# A helical minibinder against a YbaK domain protein

The target is a YbaK/aminoacyl-tRNA synthetase-associated domain-containing protein from Dictyostelia, and the starting design is an 86-residue, three-helix minibinder that lies along its N-terminal helix.

Target sequence: MSNHQLEEKQNSILNKLKSLEERLNNITPPSIITDNQKRIGKVCEEIGLEHELVRVPSPYYTWTLDQRASYLDAFSPEYLLKSIILENTECTNTDTSIPTNSRYYCVIIQYTTKIQSHKIFKFIKNMNSNESAKKFHFTLAQSAESLTGFEYNAVCPIGTTVKIPIIISKHIMDLPRGVPVFLGGGEVDLKLVVDIHSFKEKVESSGNTVFITDVIDTSDNNNNNTENDI

Starting binder: MKRLLRELRGLVRDLLALRKAGKDDDPSDETREEIEYRMFRLVRRIVRRLADDDDDDDDDTRDDREEFRQLRRQFIAVVRERRDLR

Co-folded model of the target and the binder:
Amino acid sequence: MSNHQLEEKQNSILNKLKSLEERLNNITPPSIITDNQKRIGKVCEEIGLEHELVRVPSPYYTWTLDQRASYLDAFSPEYLLKSIILENTECTNTDTSIPTNSRYYCVIIQYTTKIQSHKIFKFIKNMNSNESAKKFHFTLAQSAESLTGFEYNAVCPIGTTVKIPIIISKHIMDLPRGVPVFLGGGEVDLKLVVDIHSFKEKVESSGNTVFITDVIDTSDNNNNNTENDI
Amino acid sequence: MKRLLRELRGLVRDLLALRKAGKDDDPSDETREEIEYRMFRLVRRIVRRLADDDDDDDDDTRDDREEFRQLRRQFIAVVRERRDLR
Repeated sequence: MSNHQLEEKQNSILNKLKSLEERLNNITPPSIITDNQKRIGKVCEEIGLEHELVRVPSPYYTWTLDQRASYLDAFSPEYLLKSIILENTECTNTDTSIPTNSRYYCVIIQYTTKIQSHKIFKFIKNMNSNESAKKFHFTLAQSAESLTGFEYNAVCPIGTTVKIPIIISKHIMDLPRGVPVFLGGGEVDLKLVVDIHSFKEKVESSGNTVFITDVIDTSDNNNNNTENDI
Repeated sequence: MKRLLRELRGLVRDLLALRKAGKDDDPSDETREEIEYRMFRLVRRIVRRLADDDDDDDDDTRDDREEFRQLRRQFIAVVRERRDLR
């Protein structure tokens, strides 16, 4: 097949796709809701958080961040967020009941960034004046599924089995109000779509602790970065 | 909806045939990527809408959902075969 014939066929397919998209946009879809979707939706309604739940296809995580953002109609990749459950294995407490010295934290960062755990350590240490705050070792929580009720790569920061203090990367709070962000929705292929400012306000008013601090790695060695999917 | 489904099915078949004829080093890679994105988004929207249409719960709706799940798997296989990490 010539390059000209290939280009003609590809353009024909592309035009037909655009036509189908327009026709589908005129149809209002019904929805099927899983038990997890019902639970997350109920929590959002109870705390007054406007939200949307959106499914992504199974190869989504093999795509670049730009491709993911385009699929979701996100404004940019900076609006794609991930939630990571960290454990302070040196914590003097065994649970999450004391937010300033909790054994676990739900850390929310942009996919375009990486966690610098030492910054989390300094933030927690500065909130504590006692000797126990000196001992910190943050790692991925081995018990994340039992704490949250979600798989580790599907964490939703609300609707967790155990209430876990949240740390939001400071850079996320710089995003404009009214432009939605995309969080894990409790299933591998599910995204919770919210305004991050409303999210913080409603989660705090519901009785969970939300901290805002710088947690990202801005080191000059950015060019040696191997992508991690955590 | 049924006519949309038939047209999309035909487009997936056309895309699969095109890949058998084409090469990865072909000068239309940017168009190929746009096609894949749009196809994926369109299939996702249709699967969601067919799942949401469970109130009509008939054999034709269930058959259509299963067919589009299979088309999604075929399309995933195409995307995975690309060296597409950028």

The binder's first helix lays L4, L8 and L11 against a hydrophobic stripe formed by target I13, L17, L20 and L24. Its second helix meets the same stripe with I35, M39, L42 and I46, while binder R38 pairs with target E21 and binder R45 hydrogen-bonds to target N25.

All structures and effects on binding here are computed rather than measured, and they may be mistaken. A script chooses the substitutions, and each step is compared with the current lead, initially the starting design.

## Along the target's N-terminal helix

Step 1 is D14E/T31L. Binder D14 has no consistent partner, and T31 only grazes target Q10, N11 and L14. Predicted binding is stronger, and this becomes the current lead. The new E14 reaches target K9 and I13, L31 rests against target Q10 and N11, and binder R19 gains a hydrogen bond to Q10, though binder I35 lets go of target I13. Both side chains are longer and probably close gaps, but their contributions cannot be separated.

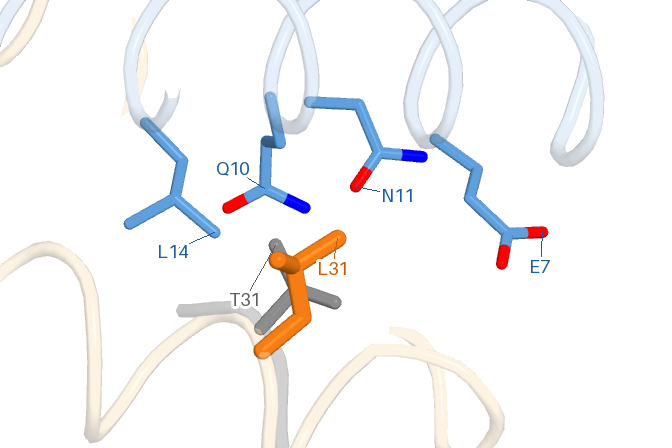
T31L beside target E7, Q10, N11 and L14, overlaid on the new pose, with the old side chain gray, the new one orange and target residues blue. In every panel, a dashed line is a polar contact in that particular model; the description keeps to bonds found in a majority of the models.

Step 2 tries L42I/R45K/I76L. Binder L42 sits against target L17, L20 and E21, R45 lies on target L24 while bonding to N25, and I76 touches target F75 and V179. Predicted affinity is lower, so the lead stands. All three replacements keep those partners, and K45 adds a salt bridge to target E21. Binder Y37 gains target G178 and D195, while binder R19 and R80 lose target Q10 and P176. These contacts do not single out a cause.

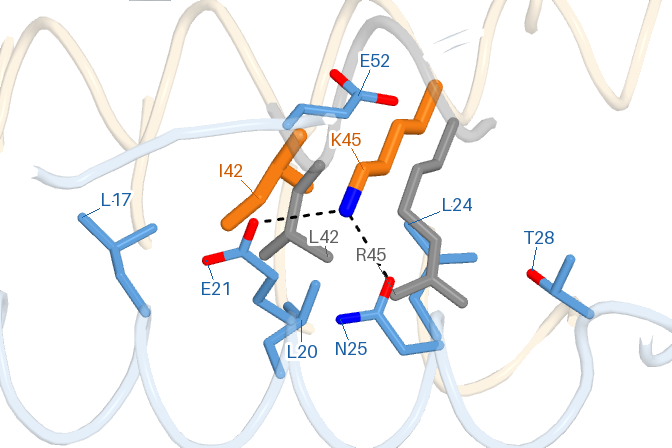
L42I/R45K with target L17, L20, E21, L24, N25 and E52.

In step 3, M1V/F40V/R45H, binder M1 only brushes target L24 and I27, F40 covers target G178, V179 and P180, and R45 holds target L24 and N25. Binding is predicted to be much weaker, and the variant is dropped. It has no reliable placement on the target. Shortening two engaged side chains could be responsible, though neither change is isolated.

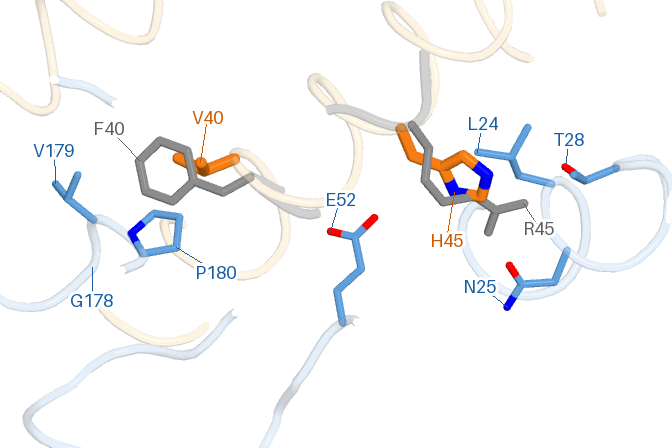
R45H/F40V with target L24, N25, E52, G178, V179 and P180.

## The edges and core of the helical contact

Step 4, A51R, replaces a binder alanine that makes no lasting contact. Predicted affinity is essentially unchanged, and A51 stays. The arginine lies against target Y71 and bonds to its backbone, with a few other contacts added along the second helix. An exposed hydrogen bond may only just repay the cost of ordering a flexible side chain.

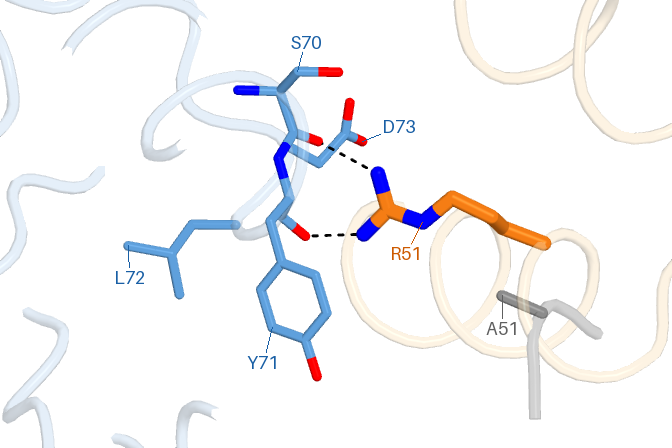
A51R beside target S70, Y71, L72 and D73.

Step 5 combines S28D/R45K. Binder S28 is in a loop with no regular target partner, whereas R45 engages target L24 and N25. Predicted binding is far weaker, and neither is kept. K45 still touches L24 but loses the bond to N25, and D28 finds no partner. Binder D29 takes over target Q10 from R19, while binder E33 and F40 lose target R177 and G178. The spread of these changes suggests a disturbed fit, which either substitution might cause.

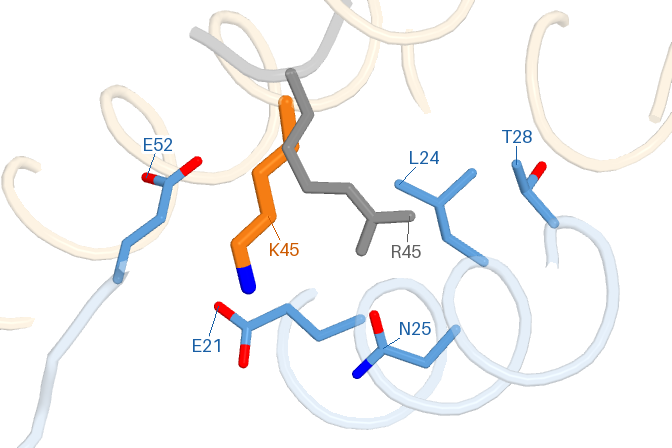
R45K with target E21, L24, N25, T28 and E52.

Next comes L8M/E14T/R38Q, step 6. Binder L8 contacts target L20, E14 contacts target K9 and I13, and R38 pairs with target E21 while lying against the similarly charged K18. The result is much lower predicted affinity, and the lead is retained. No convincing complex emerges. Glutamine cannot form the salt bridge and threonine lacks glutamate's reach, so there are several plausible causes.

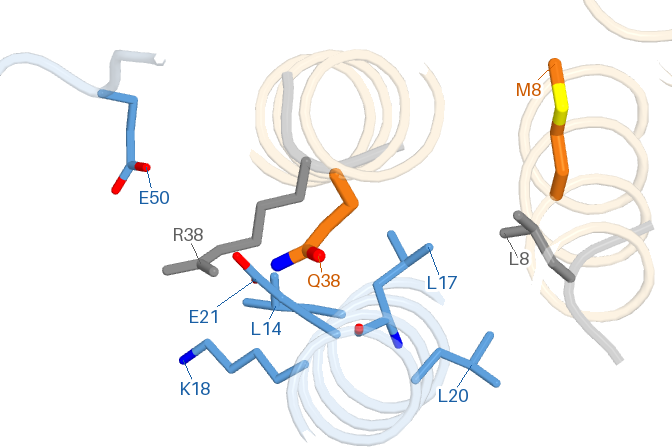
R38Q/L8M on the earlier pose, with target L14, L17, K18, L20, E21 and E50.

Step 7, F40S/R45M, changes the binder ring covering target G178 to P180 and the arginine on target L24 and N25. Predicted binding is weaker, and the pair is set aside. S40 has no stable contact, and M45 keeps L24 without the hydrogen bond. The binder settles differently, trading contacts along the target's N-terminal helix. Lost nonpolar surface and a lost hydrogen-bond donor probably both matter.

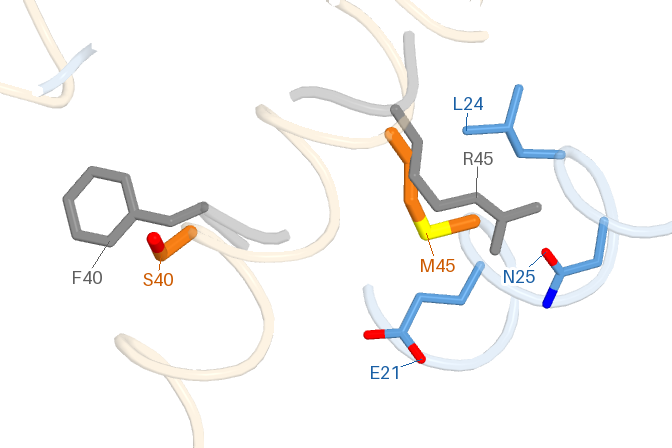
R45M/F40S overlaid on the new pose, with target E21, L24 and N25.

## The strand pocket and the binder's loop

Step 8 is L4M/Y37F/M39F. Binder L4 touches target R23 and L24, and M39 touches target L17. Binder Y37 lies against target E50 and H51 and hydrogen-bonds to the backbone of H51 and V193. Predicted affinity is higher, making this the current lead.

F37 gives up those bonds but keeps E50 and H51, adds target P180, V193, V194 and D195, and makes a backbone-to-backbone hydrogen bond with target G178. M4 adds target L20, which binder L8 releases, while F39 only skims L17. Binder E14 swaps target K9 for a salt bridge with K16. Losing the hydroxyl may let the ring seat more fully, though no variant tests that alone.

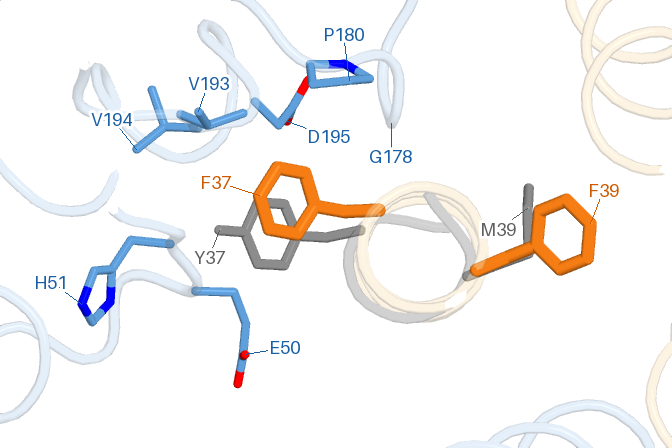
Y37F/M39F with target E50, H51, G178, P180, V193, V194 and D195.

Step 9 tests S28D by itself, at the binder loop serine that has no persistent contact. Predicted binding is far weaker, so serine stays. The binder can no longer be placed with confidence, and contacts do not explain why. Aspartate may disturb the loop or the start of the second helix, which could also have contributed in step 5.

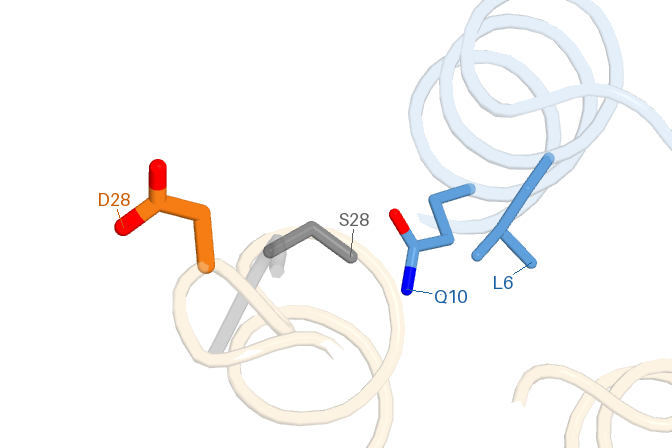
S28D on the earlier pose, near target L6 and Q10.

## The charged face of the binder's second helix

In step 10, L42M/R49Y/V79I, binder L42 rests on target L20 and E21, R49 lies against target I27 and bonds to its backbone, and V79 touches target P176. Predicted affinity is much lower, and the lead holds. The complex is too uncertain to read. Tyrosine may be unable to reproduce the arginine's bond, but the other two changes could also spoil the fit.

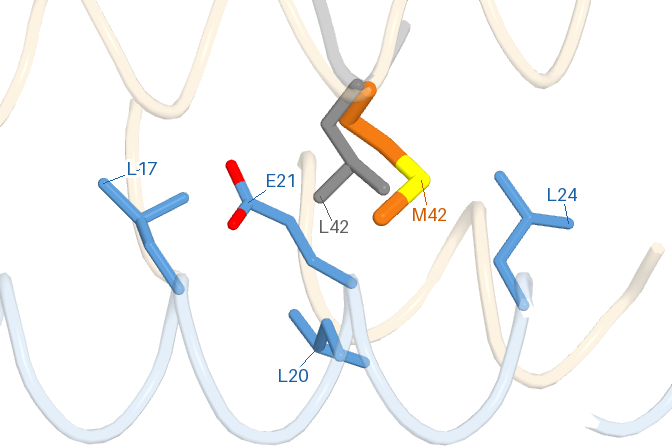
L42M on the earlier pose, with target L17, L20, E21 and L24.

Step 11 reverses two charges with R38E/R49E. In the current lead, binder R38 bridges target E21 and E50 beside K18, and R49 holds target I27. Binding is predicted to be far weaker, and both arginines stay. No dependable binding mode is found. A glutamate at 38 would face two target carboxylates, and that repulsion plausibly outweighs any attraction to K18.

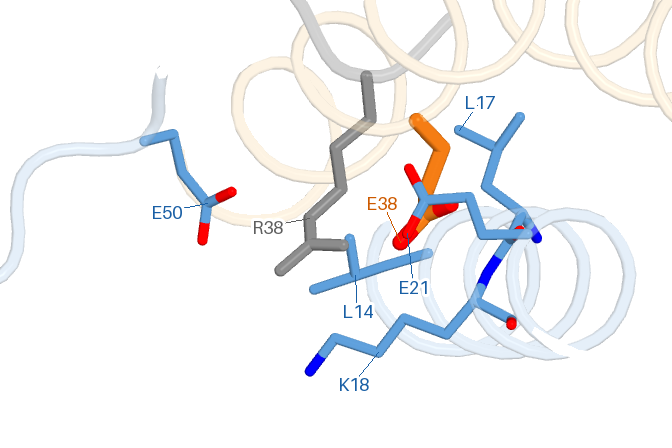
R38E on the earlier pose, with target L14, L17, K18, E21 and E50.

Step 12 is L31F/E36R/F37T. Binder L31 touches target Q10, E36 touches target G178, and F37 fills the pocket around target H51, P180 and V193. This gives much lower predicted affinity and is discarded. The binder has no well-defined position. Threonine would leave much of the pocket empty, although extra bulk at 31 or a positive charge near target R177 could contribute.

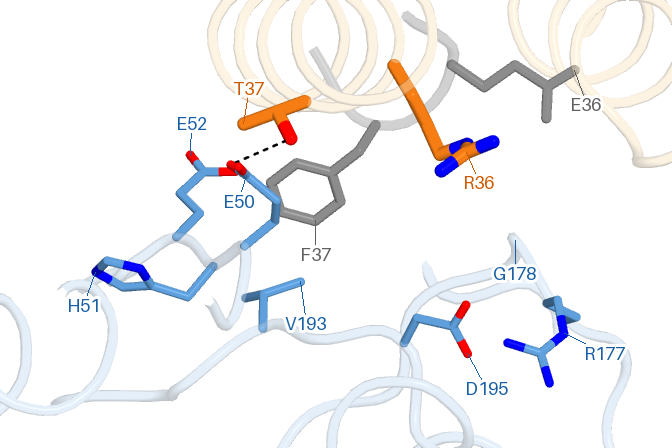
F37T/E36R with target E50, H51, E52, R177, G178, V193 and D195.

Step 13 isolates R49E, at the binder arginine bonded to the backbone of target I27. Predicted binding is much weaker, so R49 remains. This one change is enough to leave the docking uncertain. Arginine can donate a hydrogen bond to a backbone carbonyl and glutamate cannot, which is a likely explanation.

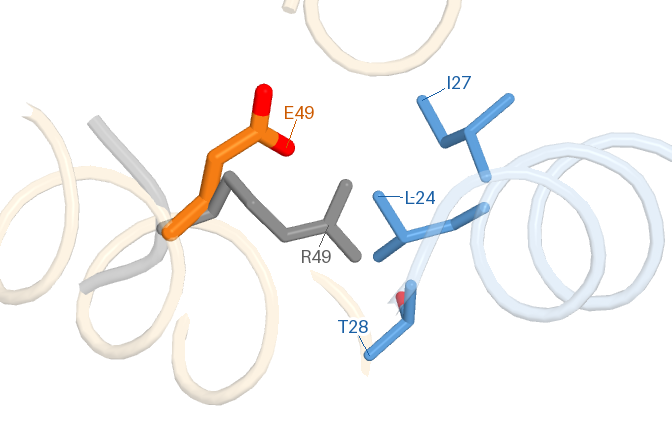
R49E on the earlier pose, with target L24, I27 and T28.

## The third helix and its neighbors on the second

Step 14 is I76L alone. In the current lead, binder I76 touches only target F75. Predicted binding is stronger, and the variant takes over as the lead. L76 keeps F75 and also reaches target V179. Leucine branches farther from the backbone and favors helices, so it may span this nonpolar patch more comfortably. Its presence in step 2 shows how a useful substitution can be hidden by its companions or its background.

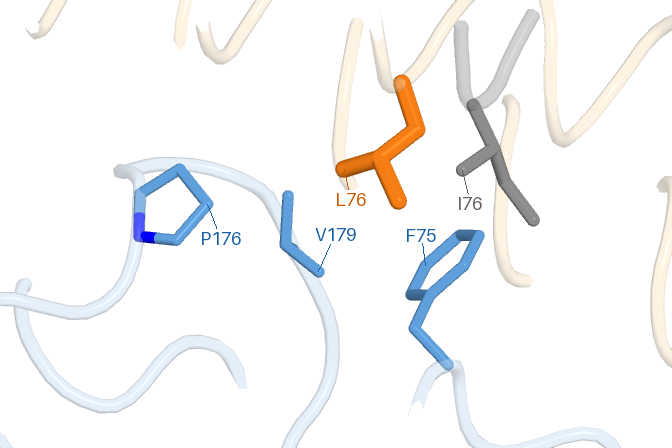
I76L with target F75, P176 and V179.

Step 15 pairs R45K/V47I. Binder R45 now lies against target L24 and E52 and bonds to N25, while V47 makes only glancing contact with target D73. Predicted affinity is far lower, and the lead is unchanged. Without a trustworthy model of the complex, the effect cannot be divided between the two.

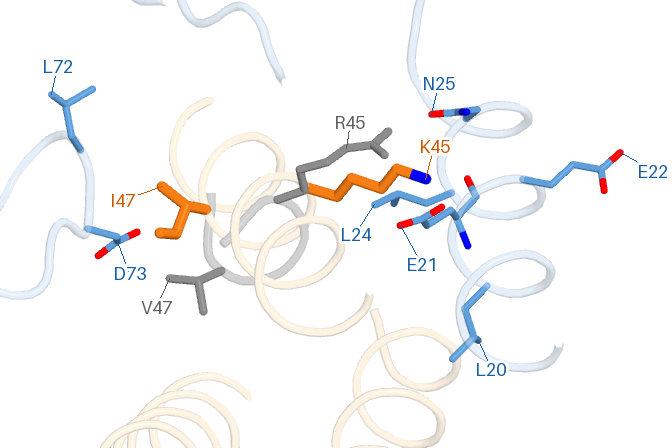
R45K/V47I on the earlier pose, with target L20, E21, L24, N25, L72 and D73.

Step 16 takes R45K alone, replacing the same link to target L24, N25 and E52. Much weaker binding is predicted, and arginine stays. The binder moves, and K45 has no sustained contact. Binder R48 picks up a salt bridge with target E52, while binder L18 leaves target L6. Positive charge is evidently not enough. Arginine's reach and broad guanidinium probably hold these partners together more reliably, consistent with every variant carrying lysine, histidine or methionine here faring worse.

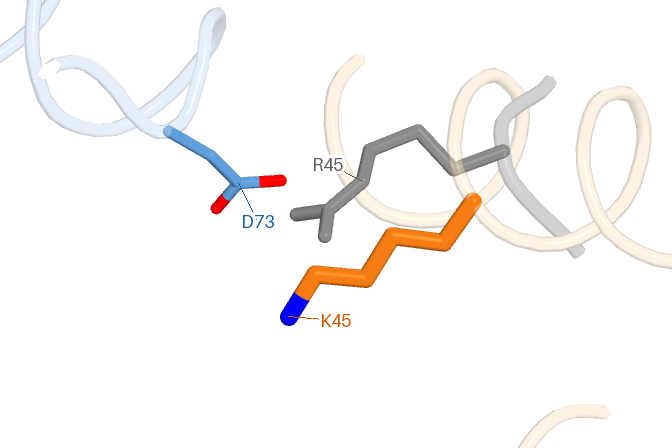
R45K overlaid on the new pose, with target D73.

Step 17 groups L42I/R45K/R49E. Binder L42 contacts target L20 and E21, R45 contacts target L24, N25 and E52, and R49 contacts target I27. Predicted affinity is again much lower, and nothing is carried forward. No credible arrangement appears. Either arginine substitution is costly alone, so this says little about isoleucine at 42.

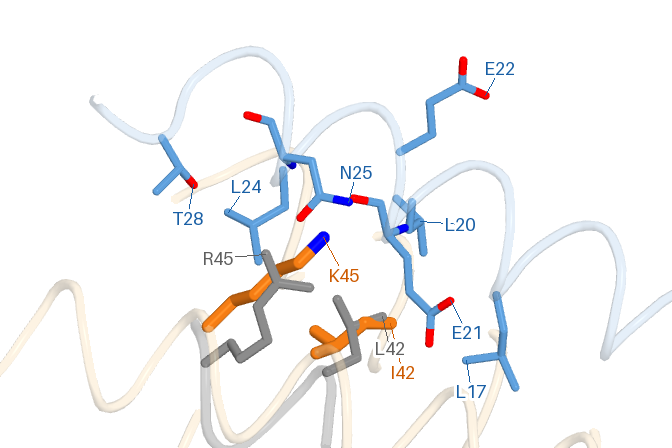
R45K/L42I on the earlier pose, with target L17, L20, E21, L24 and N25.

Step 18 is V47I/R49E/A51R. Binder V47 just brushes target D73, R49 bonds to target I27, and A51 has no regular partner. Predicted binding is far weaker, leaving the lead in place. The binder is repositioned, none of the three new side chains holds a contact, and binder M4 loses target R23. R49E is the likeliest cause, and R51 does not recover the target Y71 contact seen in step 4.

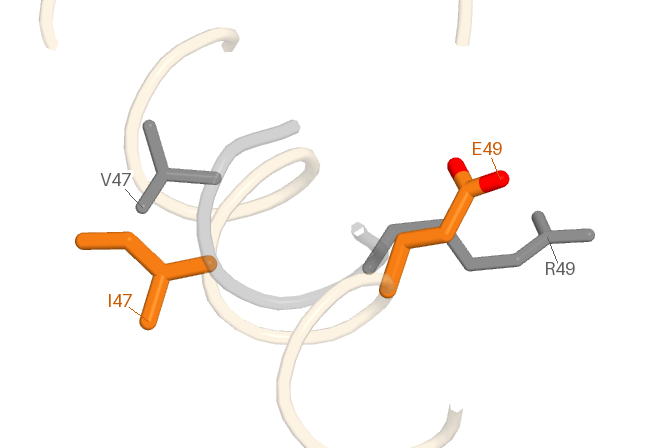
R49E/V47I overlaid on the new pose, with no target residues drawn.

## What the target wants from a binder

The best design comes from step 14 and carries L4M/D14E/T31L/Y37F/M39F/I76L. Its predicted binding is far stronger than that of the start, and its interface is modelled with confidence.

Final binder: MKRMLRELRGLVRELLALRKAGKDDDPSDELREEIEFRFFRLVRRIVRRLADDDDDDDDDTRDDREEFRQLRRQFLAVVRERRDLR

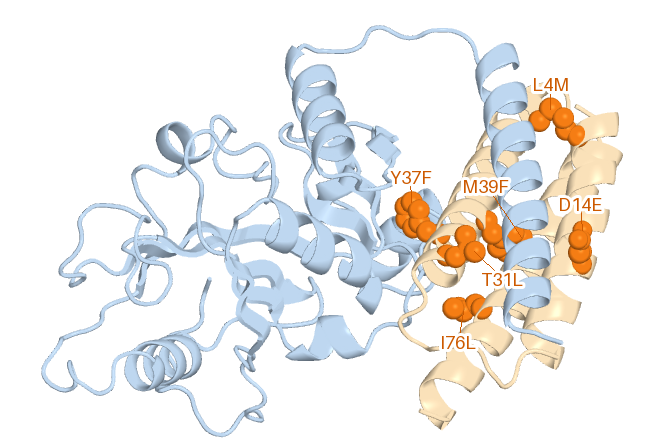
The final complex, with the target pale blue, the binder pale orange and side chains that differ from the start as orange spheres.

The predictions favor nonpolar side chains along the target's N-terminal helix, supplied by binder M4, L11, L31, I35 and L42, with binder E14 pairing with target K16. On the adjoining surface they favor binder F37 in the pocket by target H51, P180 and V193, F40 over target G178 to P180, and L76 across target F75 and V179. Of these, only L76 is tested alone.

They also favor arginines on the binder's second helix. R38 and R41 pair with target E21 and E50, R45 links target L24, N25 and E52, and R49 bonds to the backbone of target I27.

The clearest things to avoid are lysine at binder position 45, glutamate at 49 and aspartate at 28, each of which sharply lowers predicted affinity alone. Shrinking the rings at 37 and 40 or removing the positive charge at 38 also looks unfavorable, though that evidence comes from combined substitutions. An added rim contact from arginine at 51 brings no predicted gain.